# Reading substitutions in a minibinder for an ENTH domain-containing protein

The target is an ENTH domain-containing protein from Osteoglossocephalai.

Target sequence: TFSNKLENYKIIPFYINKAINTQEVAVKEKHARNILTLCKGAHTFWAAVNRLPLSSNAVLCWKFCHVFHKLLRDGHPNVIKDSMRNKADLADMSRMWGHLSEGYGKLCSIYLKLLITKMEFHIKVSRPANKTERRPPPAPSPLPL

Starting binder sequence: GKLSPEEKESKKHRKETKAFAKQYLKLLKEFAKQFKAIVKDLEARGGNQEAIQEAKALIEYTEAQIEIIKEFIKAN

Modelled complex:
Amino acid sequence: TFSNKLENYKIIPFYINKAINTQEVAVKEKHARNILTLCKGAHTFWAAVNRLPLSSNAVLCWKFCHVFHKLLRDGHPNVIKDSMRNKADLADMSRMWGHLSEGYGKLCSIYLKLLITKMEFHIKVSRPANKTERRPPPAPSPLPL
Amino acid sequence: GKLSPEEKESKKHRKETKAFAKQYLKLLKEFAKQFKAIVKDLEARGGNQEAIQEAKALIEYTEAQIEIIKEFIKAN
Repeated sequence: TFSNKLENYKIIPFYINKAINTQEVAVKEKHARNILTLCKGAHTFWAAVNRLPLSSNAVLCWKFCHVFHKLLRDGHPNVIKDSMRNKADLADMSRMWGHLSEGYGKLCSIYLKLLITKMEFHIKVSRPANKTERRPPPAPSPLPL
Repeated sequence: GKLSPEEKESKKHRKETKAFAKQYLKLLKEFAKQFKAIVKDLEARGGNQEAIQEAKALIEYTEAQIEIIKEFIKAN
């Protein structure tokens, strides 16, 4: 409903800010679970995350990767579609961490590449070959994220 | 060529999908290797047990994905 939509716009950013911070502790399950349950795609997730300085702190970036990965795995089916416009920013961030990183930074660089490639692969597996194709495509099984 | 435009595009799509799968597999293996090394370091330093358990679960997930992607490549 309209009222539930307004509550989600208030509550989702709250849990995102609690989950993705600079404290060197695990992402709290409560915060991650609420993000997963409330997000009906990734639109609100990205609106909140784009305000975070992910390039400034490796712990912040690492926690983002963790939460986004959980969203891709267990979240709404629209998460990948809603995230495609953010691929270039993720790639830029991966390159940045790859040049300056050690410890968490190095891992962030690899994790970001993994997430980008995961999304690209899922899109390729799910997309028909061509709108003009008249014969059935080969029947590989859809892969879980 | 001898293939219809639709057949040529379908073959290209399958080839590209397999190439992405191989790239993804390589990244999964690299991530698992690097992350296992970091988990061992965290354990040696007496790091946060909850963080260690979350990291181990991610490694297990990653290794399961490796097997799934291997089977996908083999099948295609």

Every structure and binding outcome here is a computational prediction, and none comes from an assay.

## Trial 1: H13I+I38V

Is binding impaired by H13I+I38V? Not at all; it is predicted to be greatly enhanced, and this variant becomes the baseline.

The binder's His13 hydrogen bonds to the target backbone at Lys124 and Arg127. Isoleucine gives up those bonds and rests against target Arg127 and Ala129, while the smaller Val38 keeps the binder's contact with target Leu107. These contacts do not explain the gain, and neither substitution can be credited alone.

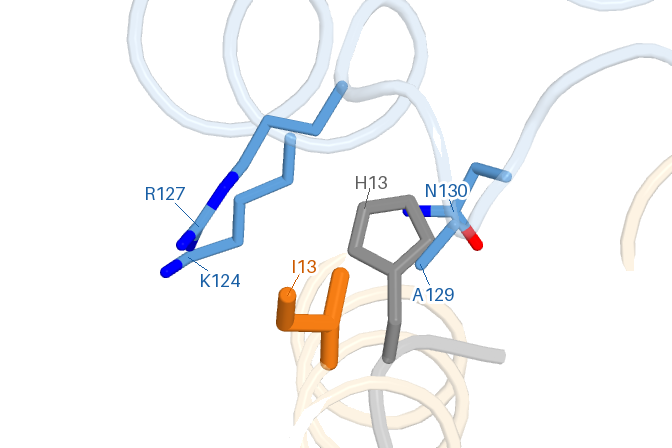
H13I, with the old side chain in gray, the new one in orange, and target Lys124, Arg127, Ala129 and Asn130 in blue. The close-ups each come from a single predicted structure, whose polar contacts are dashed; the text counts only contacts that most of the models share.

## Trial 2: Y61Q

Should Y61Q be avoided? Yes, predicted binding drops sharply, so the tyrosine stays.

On the binder's second helix, Tyr61 lies against target His69, Arg73 and Leu145 and hydrogen bonds to Lys118 and the Leu145 backbone. Glutamine reaches only Arg73. Its hydrogen bond there apparently cannot replace what a broad aromatic ring provides.

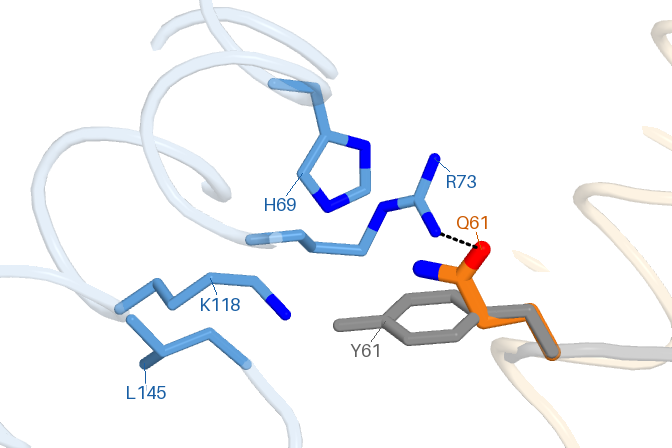
Y61Q beside target His69, Arg73, Lys118 and Leu145.

## Trial 3: A55K

Is binding to the target preserved in the A55K variant? Preserved and improved, by prediction, so Lys55 joins the baseline.

The binder's Ala55 has no lasting contact with the target, whereas lysine extends from the second helix to target Trp62. The likely benefit is that its long hydrocarbon stem covers part of the indole ring.

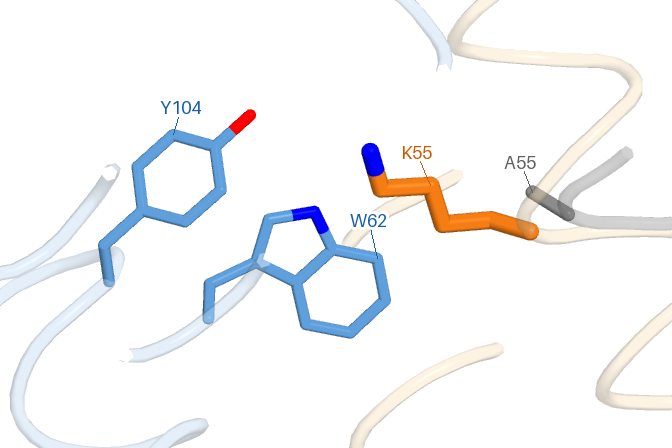
A55K with target Trp62 and Tyr104.

## Trial 4: S10M+Y61W+I69E

Is binding impaired by S10M+Y61W+I69E? Yes, it is predicted to weaken, and the baseline stands.

The binder shifts. Its Trp61 keeps target His69 but trades the tyrosine's other partners for Glu133 and the stretch from Arg135 to Pro138. Binder position 69 leaves target Phe121 for a salt bridge with Arg127, and position 10 loses a faint contact with target Ala129. Losing the Tyr61 network is a plausible cause, though it is not isolated here.

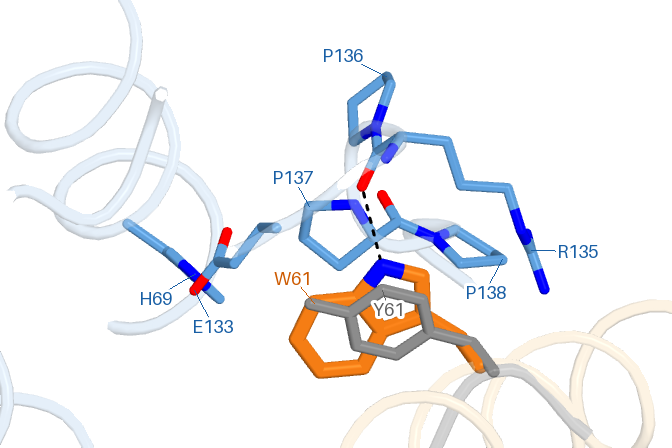
Y61W near target His69, Glu133 and Arg135 to Pro138, with the old binder overlaid on the new pose.

## Trial 5: F20I

Should F20I be avoided? Not necessarily; it is neutral in the prediction, though not carried forward here.

On the binder's first helix, Phe20 and Ile20 both meet target Thr117, Glu120, Phe121 and Lys124. This patch seems to accept a branched hydrophobic side chain as readily as a ring.

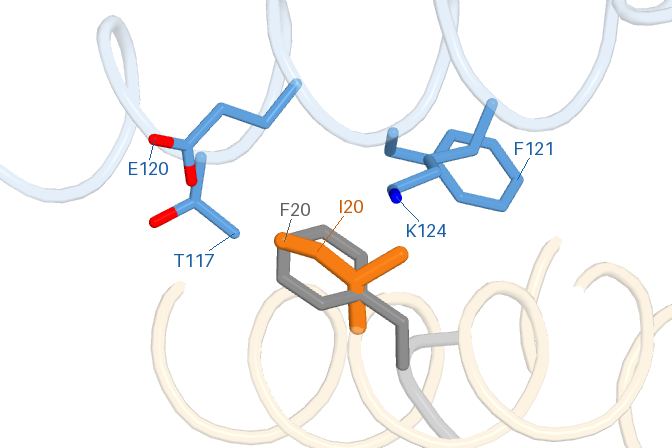
F20I against target Thr117, Glu120, Phe121 and Lys124.

## Trial 6: F35Y

Is binding preserved in the F35Y variant? No, modelled binding is greatly reduced, and the substitution is dropped.

The binder's Phe35 nestles against target Trp62 and Leu107. Tyrosine instead hydrogen bonds to target Glu24, with the binder docked differently. Burying a hydroxyl without a partner is costly, which may be why the hydrophobic patch no longer holds the ring.

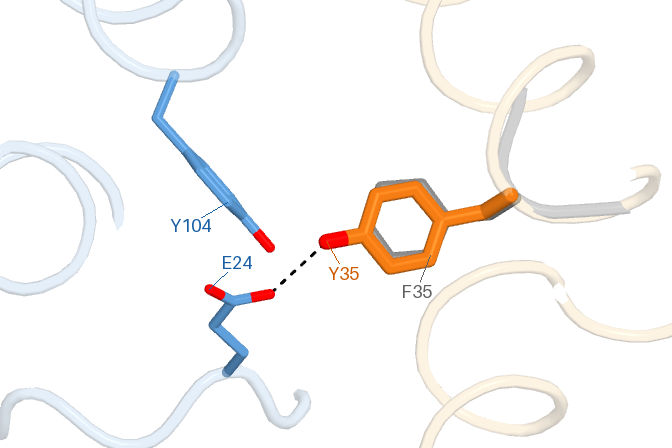
F35Y with target Glu24 and Tyr104, the old binder overlaid on the new pose.

## Trial 7: E30M

Is binding impaired by E30M? Yes, severely in the prediction, so the baseline keeps Glu30.

The binder's glutamate leans on target Ile110, while methionine finds no stable partner. The binder shifts, separating its Ile13 from target Ala129 and its Leu58 from target His66. The local contact alone hardly explains so large a loss.

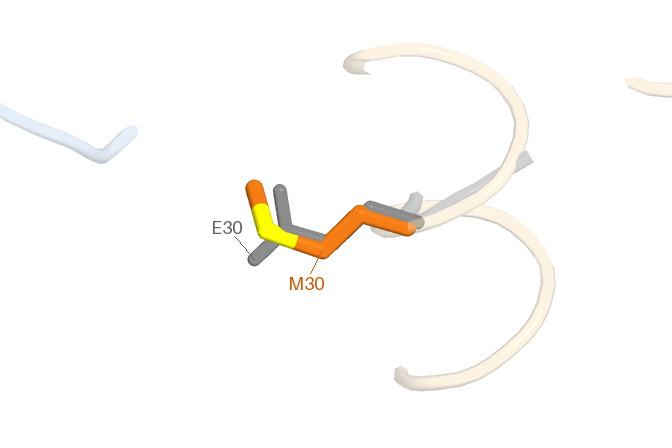
E30M, with the old binder overlaid on the new pose and no target residue near enough to draw.

## Trial 8: S10Y+L28M

Should S10Y+L28M be avoided? Yes, computed binding falls steeply, and neither substitution is kept.

In the baseline, binder Ser10 grazes target Ala129 and binder Leu28 sits on target Leu114. The variant binds in another arrangement, with Tyr10 on target Phe121 and Val125 and Met28 on target Trp62 and Leu107. These new contacts probably displace a better fit, and either substitution could be responsible.

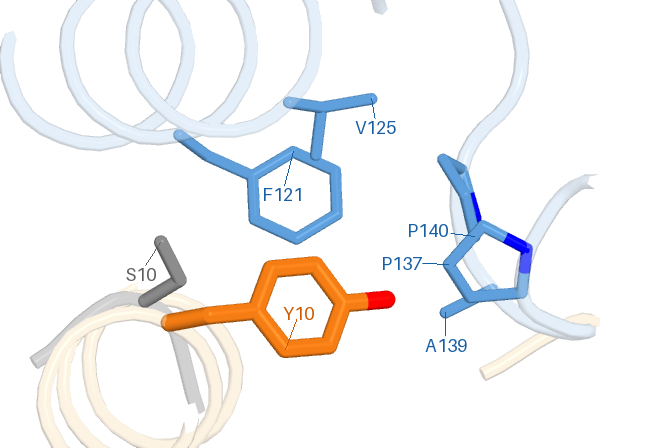
S10Y near target Phe121, Val125 and Pro140, with the old binder overlaid on the new pose.

## Trial 9: I13H+F20I+F35L

Is binding preserved in the I13H+F20I+F35L variant? It is predicted to be preserved and improved, and all three substitutions enter the baseline.

The binder's restored His13 hydrogen bonds to the backbone of target Lys124. Its Ile20 touches target Phe121 and Lys124, and its Leu35 keeps the hydrophobic contact with target Trp62 and Leu107. Elsewhere, binder Glu16 gains a salt bridge to target Lys124, and binder Ser10 a hydrogen bond to target Glu133. F20I alone is neutral, which points to the other substitutions or to the combination.

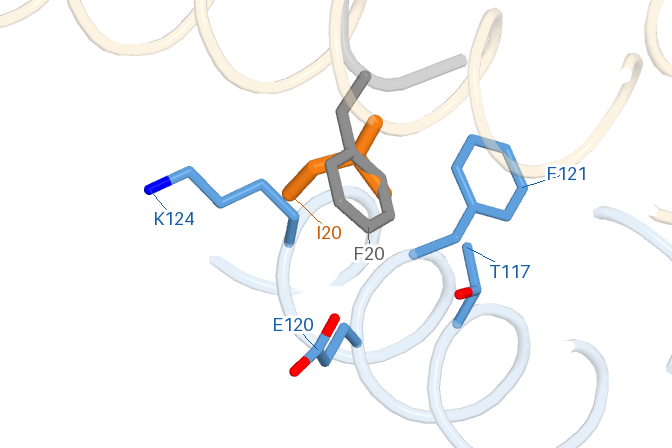
F20I beside target Thr117, Glu120, Phe121 and Lys124.

## Trial 10: K55R

Is binding impaired by K55R? No, predicted binding is preserved, and Lys55 remains in the baseline.

Both side chains lie against target Trp62 and Tyr104 and hydrogen bond to the latter. Each has a long stem and a positive tip, so they appear interchangeable here.

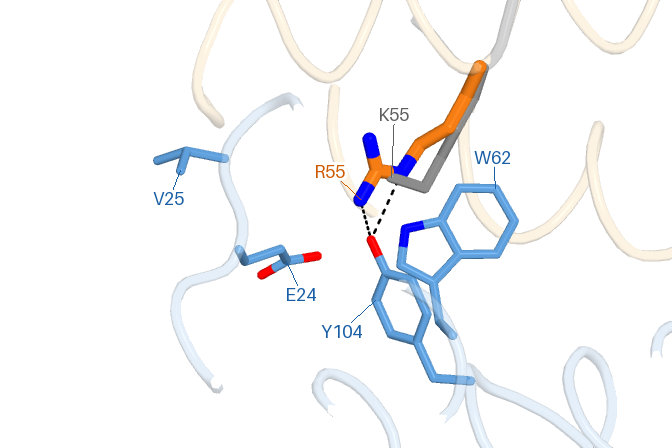
K55R among target Glu24, Val25, Trp62 and Tyr104.

## Trial 11: Q23D+L35E+R45M

Should Q23D+L35E+R45M be avoided? Yes, expected binding drops a long way, and the set is discarded.

The binder settles differently. Its position 23 leaves target Thr117 and only brushes Ile110, its Glu35 loses target Trp62 and Leu107, and its Met45 cannot make arginine's salt bridge with target Glu24. A charge facing the hydrophobic patch is a likely culprit, although the other substitutions may contribute.

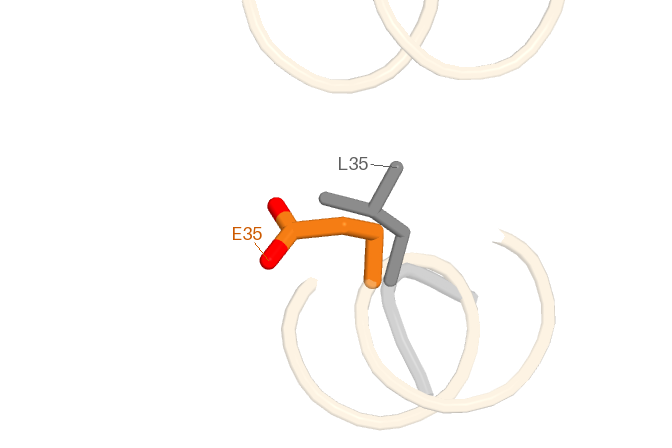
L35E, with the old binder overlaid on the new pose and no target residue within drawing distance.

## Trial 12: L42K+A64K+A75E

Is binding preserved in the L42K+A64K+A75E variant? Yes, it is essentially preserved in the model, and the baseline is unchanged.

Binder Leu42 touches target Glu24; lysine turns that into a salt bridge and also reaches target Tyr104. Binder positions 64 and 75 have no steady target partner before or after. The new ion pair may add little because water competes for both charges.

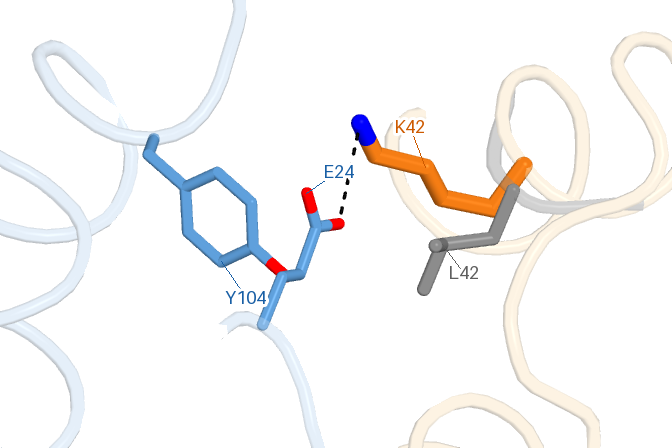
L42K with target Glu24 and Tyr104.

## Trial 13: K55L

Is binding impaired by K55L? No, it is predicted to hold level, and the baseline keeps lysine.

Leucine stays on target Trp62 but loses the contact and hydrogen bond with Tyr104. Together with A55K and K55R, this suggests that covering the tryptophan matters more than carrying a charge.

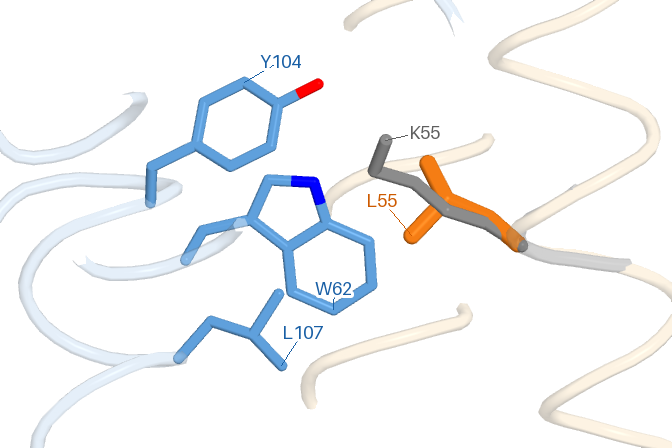
K55L near target Trp62, Tyr104 and Leu107.

## Trial 14: I69E

Should I69E be avoided? Not necessarily; its computed effect is neutral, and Ile69 stays.

Glutamate touches target Phe121 as isoleucine does, presumably through its methylene groups. Binder Tyr61 loses its hydrogen bond to target Lys118 at no evident cost. This hints that I69E alone does not account for trial 4, although the baseline differs.

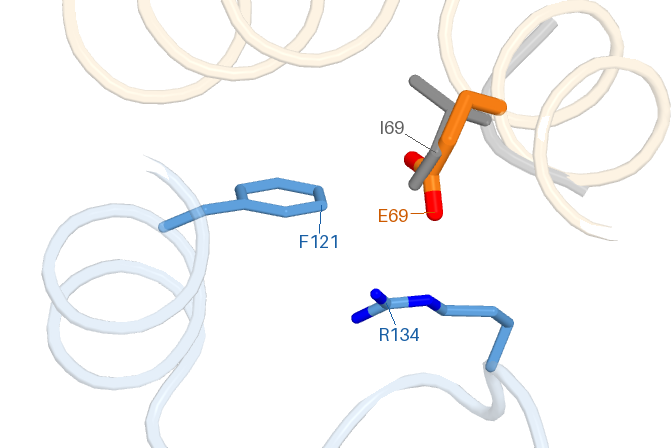
I69E with target Phe121 and Arg134.

## Trial 15: L35S+R45N+K55I

Is binding preserved in the L35S+R45N+K55I variant? Yes, predicted binding is about the same, and the baseline stands.

Binder Ser35 leaves target Trp62 and only skims Leu107, binder Asn45 loses the salt bridge to target Glu24, and binder Ile55 still covers target Trp62. In this combination, neither that salt bridge nor a bulky residue 35 seems essential. A small, uncharged serine may fit where tyrosine or a charged group does not.

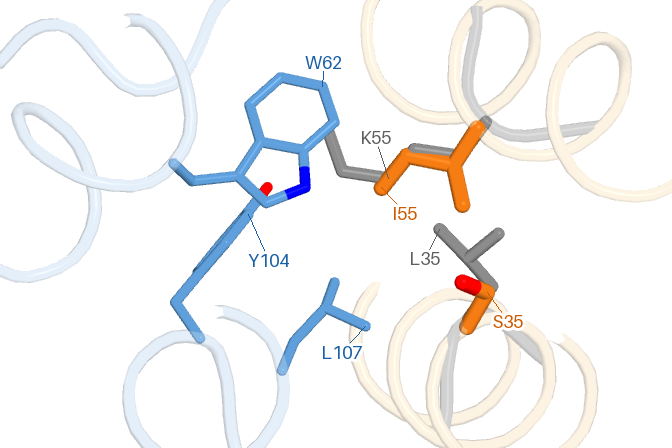
K55I and L35S near target Trp62, Tyr104 and Leu107.

## Trial 16: E9V+I20Y+L35K

Is binding impaired by E9V+I20Y+L35K? Yes, it is predicted to be heavily impaired, and none of these is kept.

The binder docks another way. Its Lys35 exchanges target Trp62 and Leu107 for glancing contacts with Glu24 and Tyr104. Its position 20 moves from target Phe121 and Lys124 to Lys113, Leu114 and Thr117, and its position 9 loses a slight touch on target Ala129. As in trial 11, charge at position 35 is suspect but not tested alone.

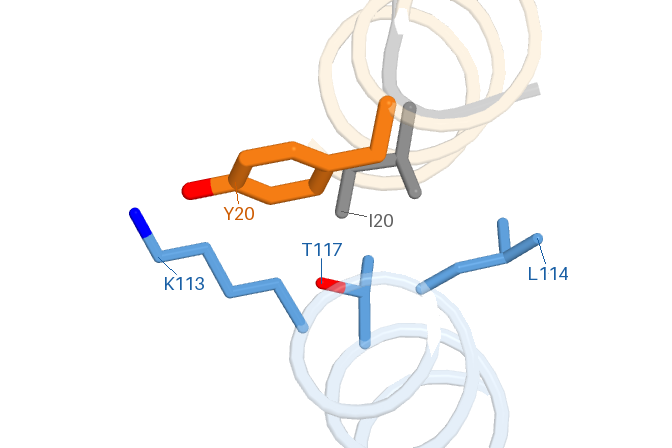
I20Y with target Lys113, Leu114 and Thr117, the old binder overlaid on the new pose.

## Trial 17: L27F+E54Q+Y61H

Should L27F+E54Q+Y61H be avoided? Not necessarily; the prediction is neutral, leaving the baseline in place.

Of the tyrosine's partners, binder His61 retains only target Arg73. Meanwhile, binder Phe27 adds target Ile110 to leucine's contacts, and binder Gln54 adds a hydrogen bond to target Glu29. Y61Q loses similar contacts and fares far worse, so these additions may compensate, or histidine's ring may be the better stand-in.

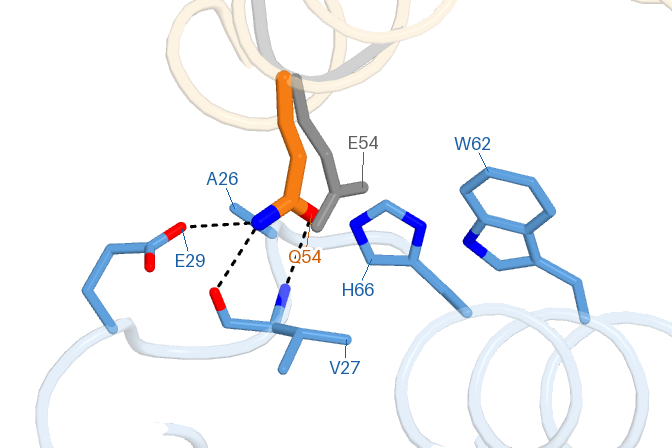
E54Q among target Ala26, Val27, Glu29, Trp62 and His66.

## Trial 18: Q65F

Is binding preserved in the Q65F variant? Yes, modelled binding is essentially unchanged, and Gln65 is retained.

The binder's glutamine hydrogen bonds to the backbone of target Pro144, whereas phenylalanine rests on Pro144 and Leu145. The target's tail seems to accept polar and nonpolar contact about equally here.

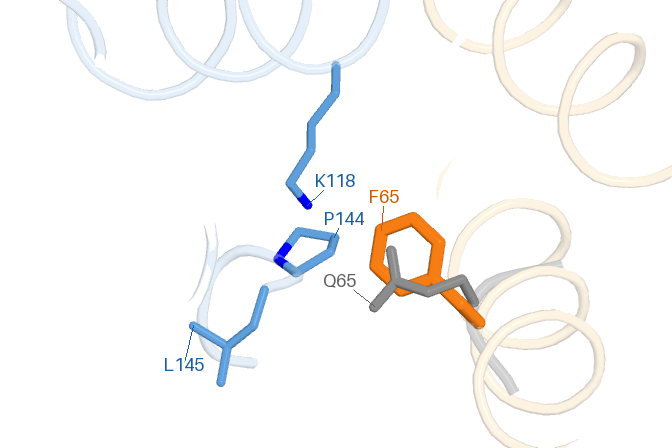
Q65F beside target Lys118, Pro144 and Leu145.

## What this target wants from a binder

The best design comes from trial 9. It differs from the start by F20I+F35L+I38V+A55K and is predicted to bind far better, with a confidently modelled interface.

Final binder sequence: GKLSPEEKESKKHRKETKAIAKQYLKLLKEFAKQLKAVVKDLEARGGNQEAIQEKKALIEYTEAQIEIIKEFIKAN

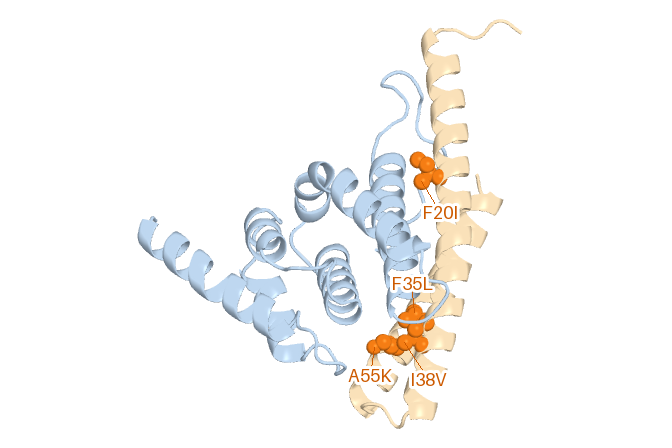
The final complex, with the target in pale blue, the binder in pale orange, and side chains that differ from the start as orange spheres.

The predictions favor a largely hydrophobic face on the binder's first helix, where Ile20, Tyr24, Leu27, Leu28, Phe31, Leu35 and Val38 follow the target's helical surface from Tyr104 to Lys124. Binder Tyr24 and Phe31 are never varied, so their importance is inferred from contacts alone. At the edge, binder His13 and Glu16 make polar contacts with target Lys124.

Near target Trp62, the predictions favor leucine or phenylalanine at binder position 35 and a side chain larger than alanine, either positive or aliphatic, at 55. Tyrosine is the best-supported choice at binder position 61, and glutamate at 30. Binder positions 42, 45, 65 and 69 each tolerate a change of chemistry in at least one variant.

The predictions argue against F35Y, Y61Q and E30M individually, against S10Y+L28M and S10M+Y61W+I69E as sets, and against both combinations that put a charge at binder position 35. Most of these also move the binder, so a new contact is best judged by whether the rest of the interface stays in place.